The target is the PIN toxin of Bifidobacterium mongoliense.

Target sequence: MFTAFLDANVLVPVHLCDTLLRCAEVDLYRPIWSTKVVEEAKRAICRVHPDLSESRVSWRFSNMNTAFPFSEISDKQWEGLVSGVHLPDQDDRHVVAAAAAAGADVIVTSNLKDFPVVELAEYSLEPVGPDTFLCDMLDLNPNAVQHAVRMQIRNLKRPPMSVDKLLGYLKRANVPEFVADYRSRFTD

Starting nanobody sequence: DVQLVESGGGLVQPGGSLRLSCAASGRISSTYAMGWFRQAPGKEREFIGAIVLSVGVTYYALSEKGRFTISRDNSKNTLYLQMNSLRPEDTAVYYCAAARGRFYRYEQRIDYWGQGTLVTVSS

Every structure and binding outcome described here comes from computational prediction, not from measurement.

## Mutant 1: R109Y

In the binder's CDR3 loop, R109 rests against target L140. Replacing it with tyrosine is predicted to boost binding greatly, and this mutant becomes the working design. Y109 keeps L140 and also reaches target F2, while binder L62 gains a contact with target Y123 and binder R100 hydrogen-bonds to the backbone of target D139. An aromatic ring probably suits the hydrophobic F2 and L140 better than a charged side chain does.

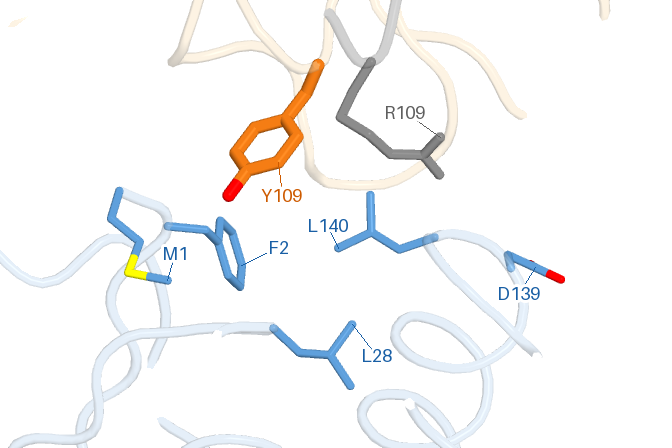
R109Y is shown with the old side chain in gray, the new one in orange, and target residues including F2, L28 and L140 in blue. In every panel, a dashed line is a polar contact in that particular model; the description keeps to bonds found in a majority of the models.

## Mutant 2: R105K

Binder R105 lies against target D105, forms a salt bridge with it and hydrogen-bonds to the backbone of target S124. With lysine here, the predicted effect is strongly negative. No reliable pose emerges to show why. Since the charge is preserved, arginine's reach or its extra hydrogen-bond donors may matter in this particular background.

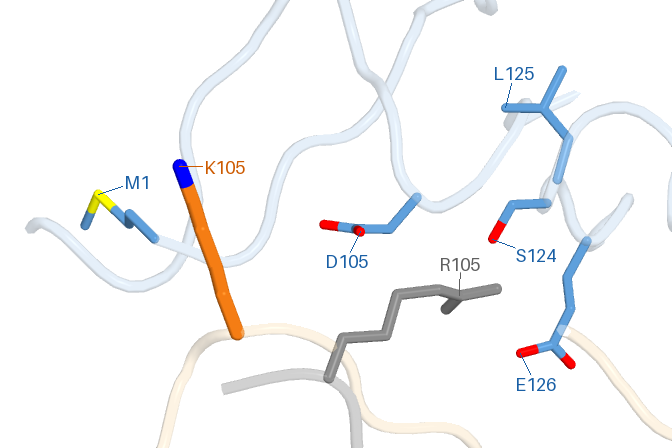
R105K is shown near target D105, S124 and E126.

## Mutant 3: R102P and Y109N

Proline replaces binder R102, which touches target F2 and V128 and forms salt bridges with E126 and D136. Asparagine replaces binder Y109, the partner of target F2 and L140. The mutant is a far poorer predicted binder and cannot be placed with confidence. Lost charge pairing, a constrained backbone and a missing ring could each contribute.

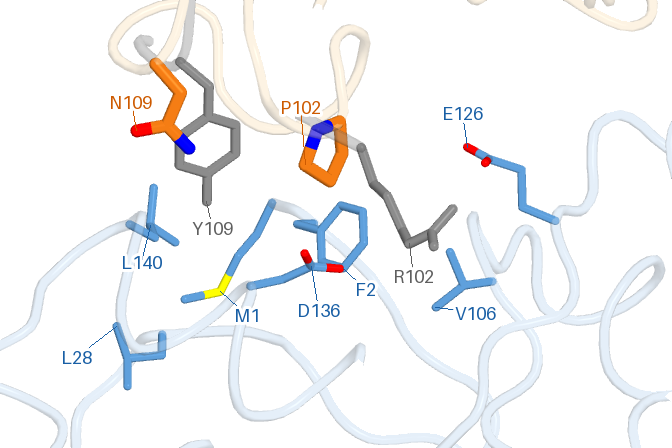
R102P and Y109N appear with target F2, E126, D136 and L140.

## Mutant 4: Y104N

Binder Y104 hydrogen-bonds to target E126, and its mutation to asparagine is predicted to diminish binding sharply. The modelled complex is too uncertain to supply new contacts. Asparagine can also form hydrogen bonds, but it may be too short to reach the glutamate, and it lacks a ring that could support the loop.

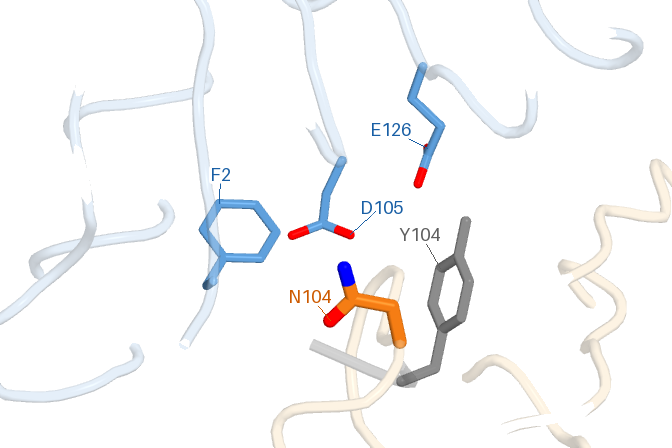
Y104N is drawn beside target F2, D105 and E126.

## Mutant 5: Y59W

In CDR2, binder Y59 lies across target A121, S124 and E126. Enlarging it to tryptophan gives a much poorer predicted binder. W59 retains those partners, adds target V117 and L125, and hydrogen-bonds to the L125 backbone. These contacts do not explain the decline, a reminder that touching more of the target need not improve a design.

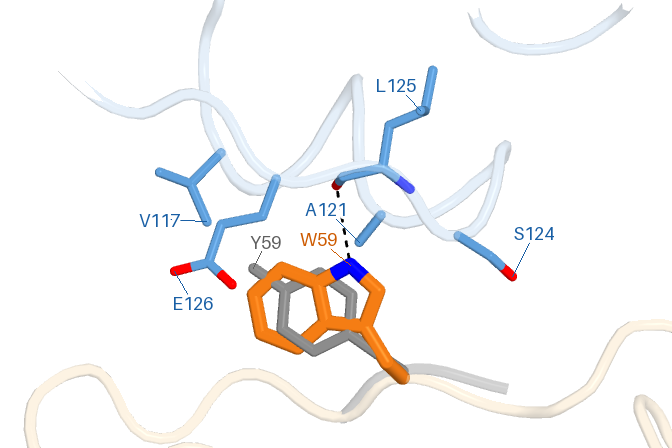
Y59W is shown against target V117, A121, S124, L125 and E126.

## Mutant 6: Y59N and R102Y

Y59N removes the binder's ring from target A121, S124 and E126, while R102Y removes the charge that pairs with target E126 and D136. Their joint predicted effect is strongly negative, and no dependable pose results. Leaving two acidic residues without their arginine is a plausible cost, although it cannot be separated from the change in CDR2.

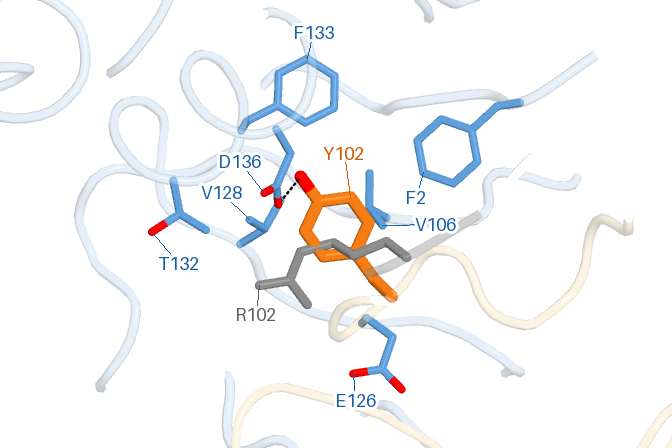
R102Y appears among target F2, E126, V128 and D136.

## Mutant 7: Y104K and R105Y

Lysine replaces binder Y104, which hydrogen-bonds to target E126, and tyrosine replaces binder R105, which engages target D105 and S124. The pair is predicted to diminish binding severely, leaving the binder's placement unresolved. The loop still offers a ring and a positive charge, so their order along it probably matters.

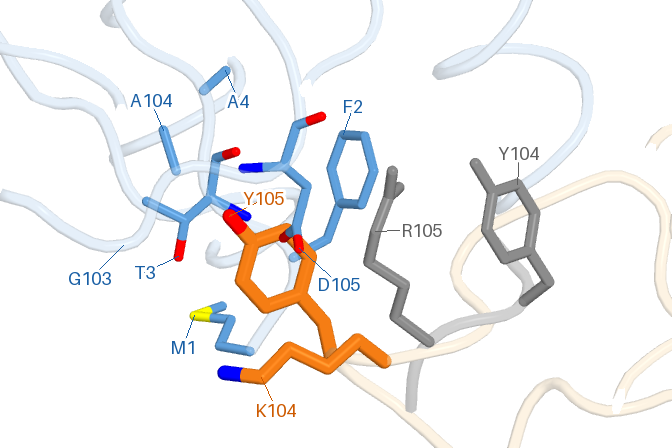
Y104K and R105Y are shown near target M1, F2, A104 and D105.

## Mutant 8: R100H

Binder R100 hydrogen-bonds to the backbone of target D139. With histidine in its place, predicted binding is essentially unchanged, and the working design still carries R109Y alone. H100 leans on D139 without the hydrogen bond, which suggests that the bond contributes little or that the new contact compensates.

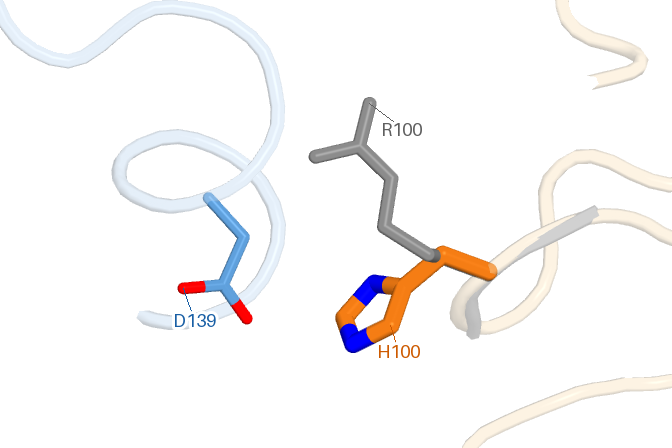
R100H is drawn next to target D139.

## Mutant 9: Y59K and R105K

Lysine replaces both binder Y59, which covers target A121, S124 and E126, and binder R105, which engages target D105 and S124. The predicted effect is positive, and both mutations enter the working design.

K105 keeps the salt bridge to D105, but K59 has no stable partner, and binder V57, Y60 and L62 lose their contacts. Meanwhile, binder R100 reaches target L140, and binder Y109 hydrogen-bonds to the backbones of target F2 and L28. Because R105K alone fares badly, Y59K appears to change how it is accommodated, perhaps by letting the interface lean toward CDR3.

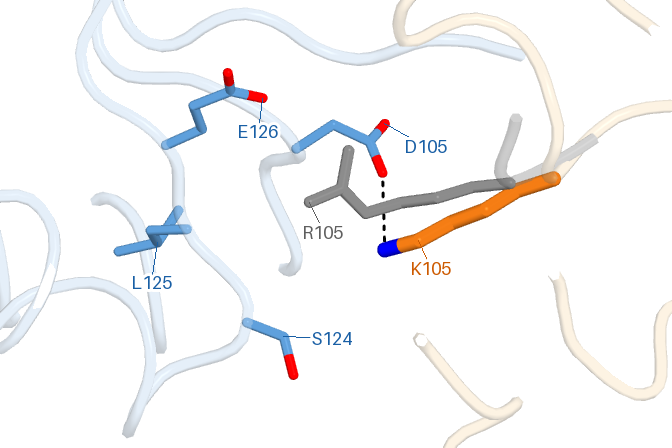
R105K appears with target D105, S124, L125 and E126.

## Mutant 10: R100S, Q108E and D111N

These mutations alter binder R100, which contacts target D139 and L140, binder Q108, which grazes target M1, and binder D111, which has no lasting partner. The result is a poorer predicted binder and is set aside. S100 only brushes D139, while E108 hydrogen-bonds to the M1 backbone and binder K59 gains a salt bridge with target E126. These gains may not offset the lost arginine contacts, though no single mutation can be blamed.

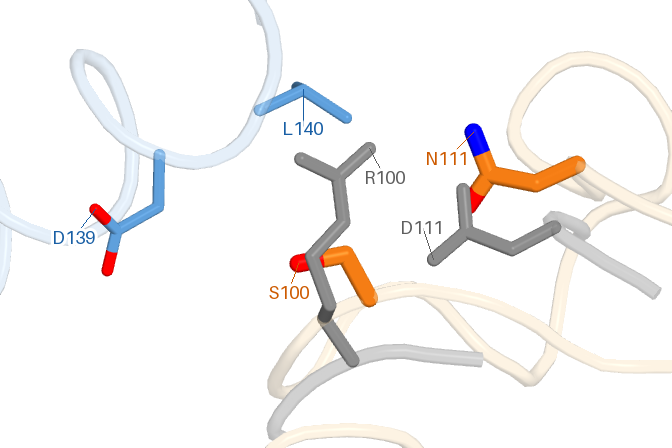
R100S and D111N are shown with target D139 and L140.

## Mutant 11: R100S, K105R and Q108E

R100S again alters the binder's contact with target D139 and L140, and Q108E its glancing contact with target M1. K105R changes the residue paired with target D105. Together they are predicted to diminish binding greatly, and no credible pose is found. Arginine at binder position 105 may be less suitable alongside K59 than alongside Y59, but the accompanying mutations leave this uncertain.

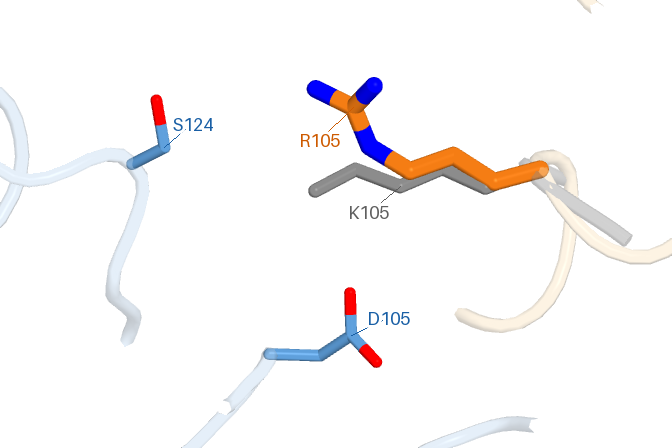
K105R is drawn beside target D105 and S124.

## Mutant 12: K59Y and E107P

Neither binder K59 nor binder E107 holds a steady contact with the target. When they become tyrosine and proline, respectively, the predicted effect is negative. Y59 returns to target A121, S124 and E126, and binder V57 and Y60 regain target V117 and S124. However, binder R100 leaves target L140, and binder Y109 loses its hydrogen bonds to the target backbone. The two ends of the interface seem to compete in this pose.

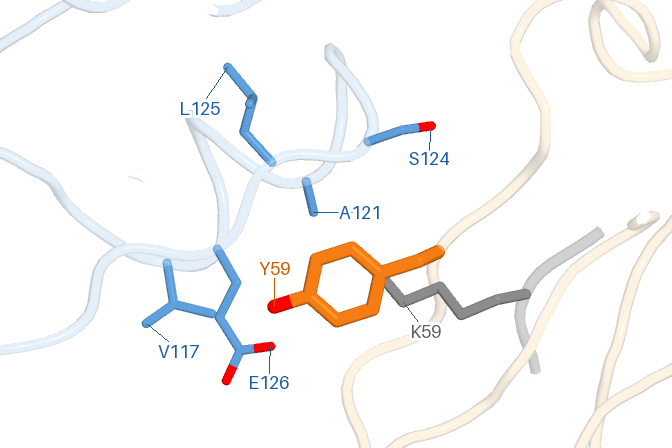
K59Y appears against target V117, A121, S124 and E126.

## Mutant 13: R100G and F103Y

Glycine replaces binder R100, the neighbor of target D139 and L140, and tyrosine replaces binder F103, which nestles among target F2, D136, M137 and L140. This is a far poorer predicted binder, with no trustworthy pose. A hydroxyl may be costly to bury in that largely hydrophobic patch, and glycine may loosen the loop.

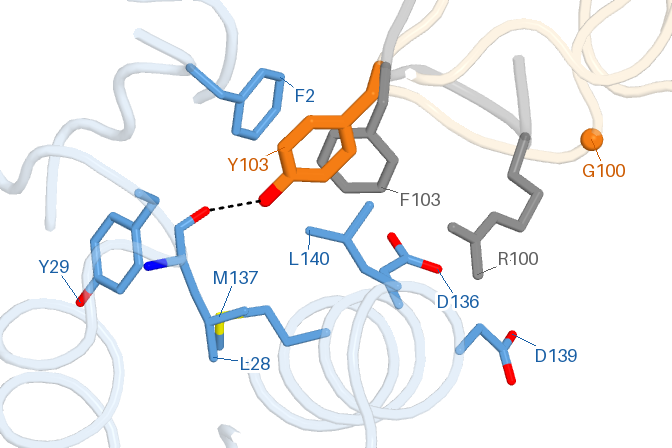
F103Y and R100G are shown near target F2, M137, D139 and L140.

## Mutant 14: T31L

Binder T31, in CDR1, makes no persistent contact with the target. Leucine here is predicted to diminish binding substantially. L31 also finds no partner, but the pose shifts: binder Y32 meets and hydrogen-bonds to target E126, and binder K59 touches target A121. Binder R100 loses target D139 and L140, and binder Y109 loses its hydrogen bond to target F2. The effect is therefore probably indirect, arising from how the loops sit.

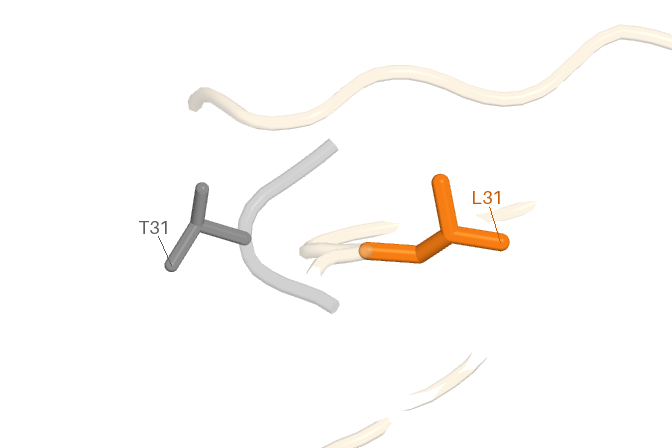
T31L is shown with no target residue close enough to draw.

## Mutant 15: F103R

Arginine takes the place of binder F103, whose ring contacts target F2, D136, M137 and L140. The predicted effect is strongly negative, and the complex has no well-defined arrangement. Although D136 offers a possible charge partner, the surrounding nonpolar side chains probably favor a hydrophobic ring.

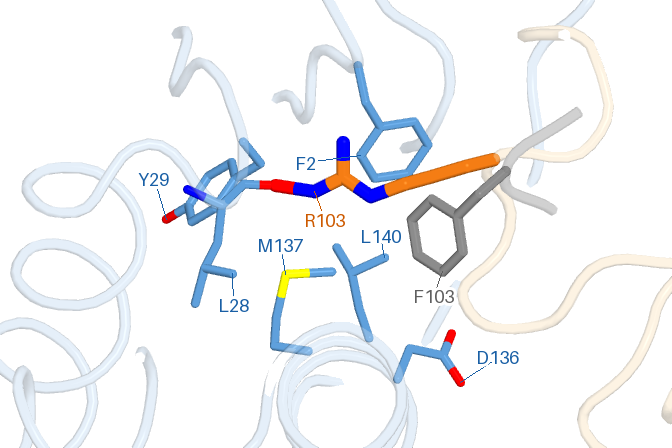
F103R appears among target F2, D136, M137 and L140.

## Mutant 16: K105N and Y109W

K105N removes the binder's charge opposite target D105. Y109W enlarges the binder ring that touches target F2 and L140 and hydrogen-bonds to the backbones of target F2 and L28. The combination is a much poorer predicted binder, whose contacts cannot be assigned reliably. The missing salt bridge, a poorly fitting indole or both could be responsible.

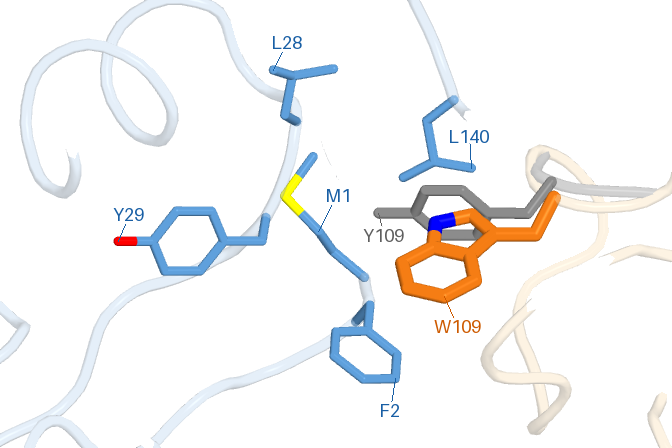
Y109W is drawn with target F2, L28 and L140.

## Mutant 17: T31L, K59Y and E107P

This mutant combines the mutations of mutants 12 and 14, at three binder positions that lack steady target contacts. Together they are predicted to boost binding greatly, and all three pass into the working design.

The pose shifts, and Y59 spreads over target A121, S124, L125 and E126. Binder V57 regains target V117, and binder Y32 rests on and hydrogen-bonds to target E126. Binder R100 gives up target D139 and L140, and binder R102 leaves target F2. L31 and P107 still have no steady partners, so they presumably act through loop shape. The shift seen with T31L may pay off only when tyrosine at binder position 59 can engage the target, although the share of E107P is not isolated.

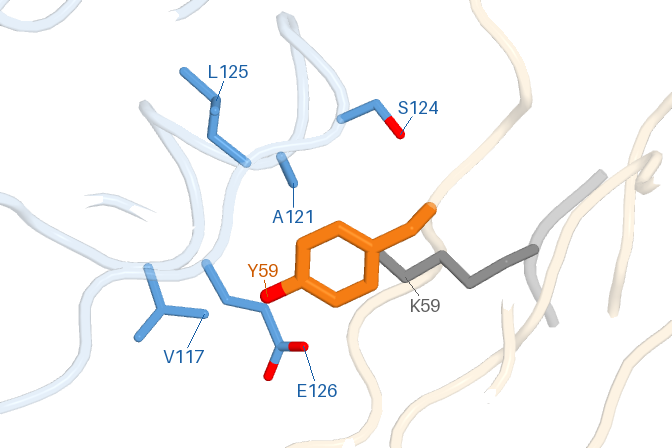
K59Y is shown against target V117, A121, S124, L125 and E126.

## Mutant 18: V57I, R102S and K105V

Isoleucine replaces binder V57, which touches target V117. Serine replaces binder R102, which lies on target V106 and V128 and pairs with E126 and D136, and valine replaces binder K105, which bonds to target D105 and S124. The predicted effect is strongly negative, and no convincing pose remains. Removing two positive charges from an acidic surface is the likeliest cause, though V57I cannot be judged separately.

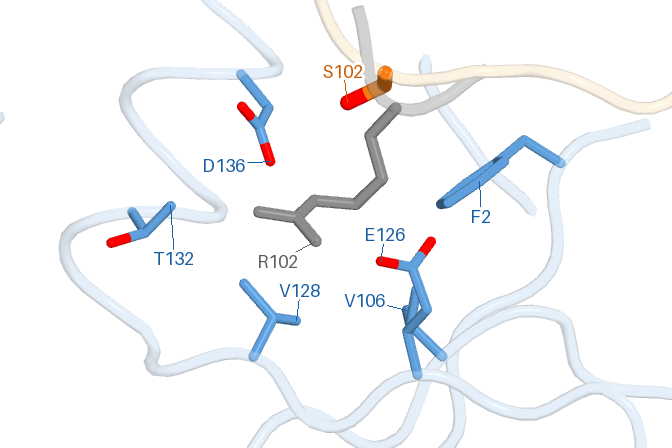
R102S appears near target V106, E126, V128 and D136.

## What the predictions favor

Mutant 17 ranks highest in the series. It is a far better predicted binder than the starting nanobody, from which it differs by T31L, R105K, E107P and R109Y, and its interface is modelled with confidence.

Final sequence: DVQLVESGGGLVQPGGSLRLSCAASGRISSLYAMGWFRQAPGKEREFIGAIVLSVGVTYYALSEKGRFTISRDNSKNTLYLQMNSLRPEDTAVYYCAAARGRFYKYPQYIDYWGQGTLVTVSS

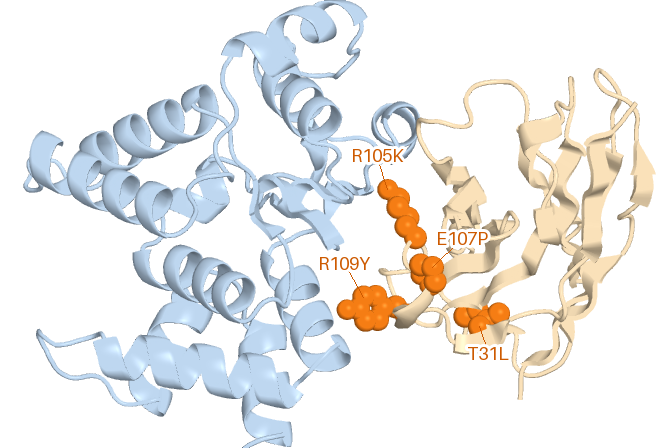
The whole final complex is shown with the target in pale blue, the binder in pale orange and the side chains that differ from the start as orange spheres.

The predictions favor a CDR3 that meets the target's acidic residues with positive charges and its hydrophobic patch with rings. Binder R102 pairs with target E126 and D136, and a basic residue at binder position 105 pairs with target D105, the choice of lysine or arginine depending on the background. Binder F103 covers target F2, M137 and L140, and tyrosine is preferred to arginine at binder position 109, beside L140. Binder Y104 hydrogen-bonds to target E126. Binder Y32 also engages E126, and binder Y106 meets target M1, F2 and D105, although neither is tested by mutation.

In CDR2, the best predicted arrangement places binder V57 on target V117 and binder Y59 across target A121 and S124 to E126, with L31 and P107 present elsewhere in the binder. The predictions disfavor arginine at binder position 103, asparagine at 104, tryptophan at 59 and every tested combination that removes the charge at 102 or 105. They also favor judging mutations in context, since changes that diminish predicted binding separately can boost it together.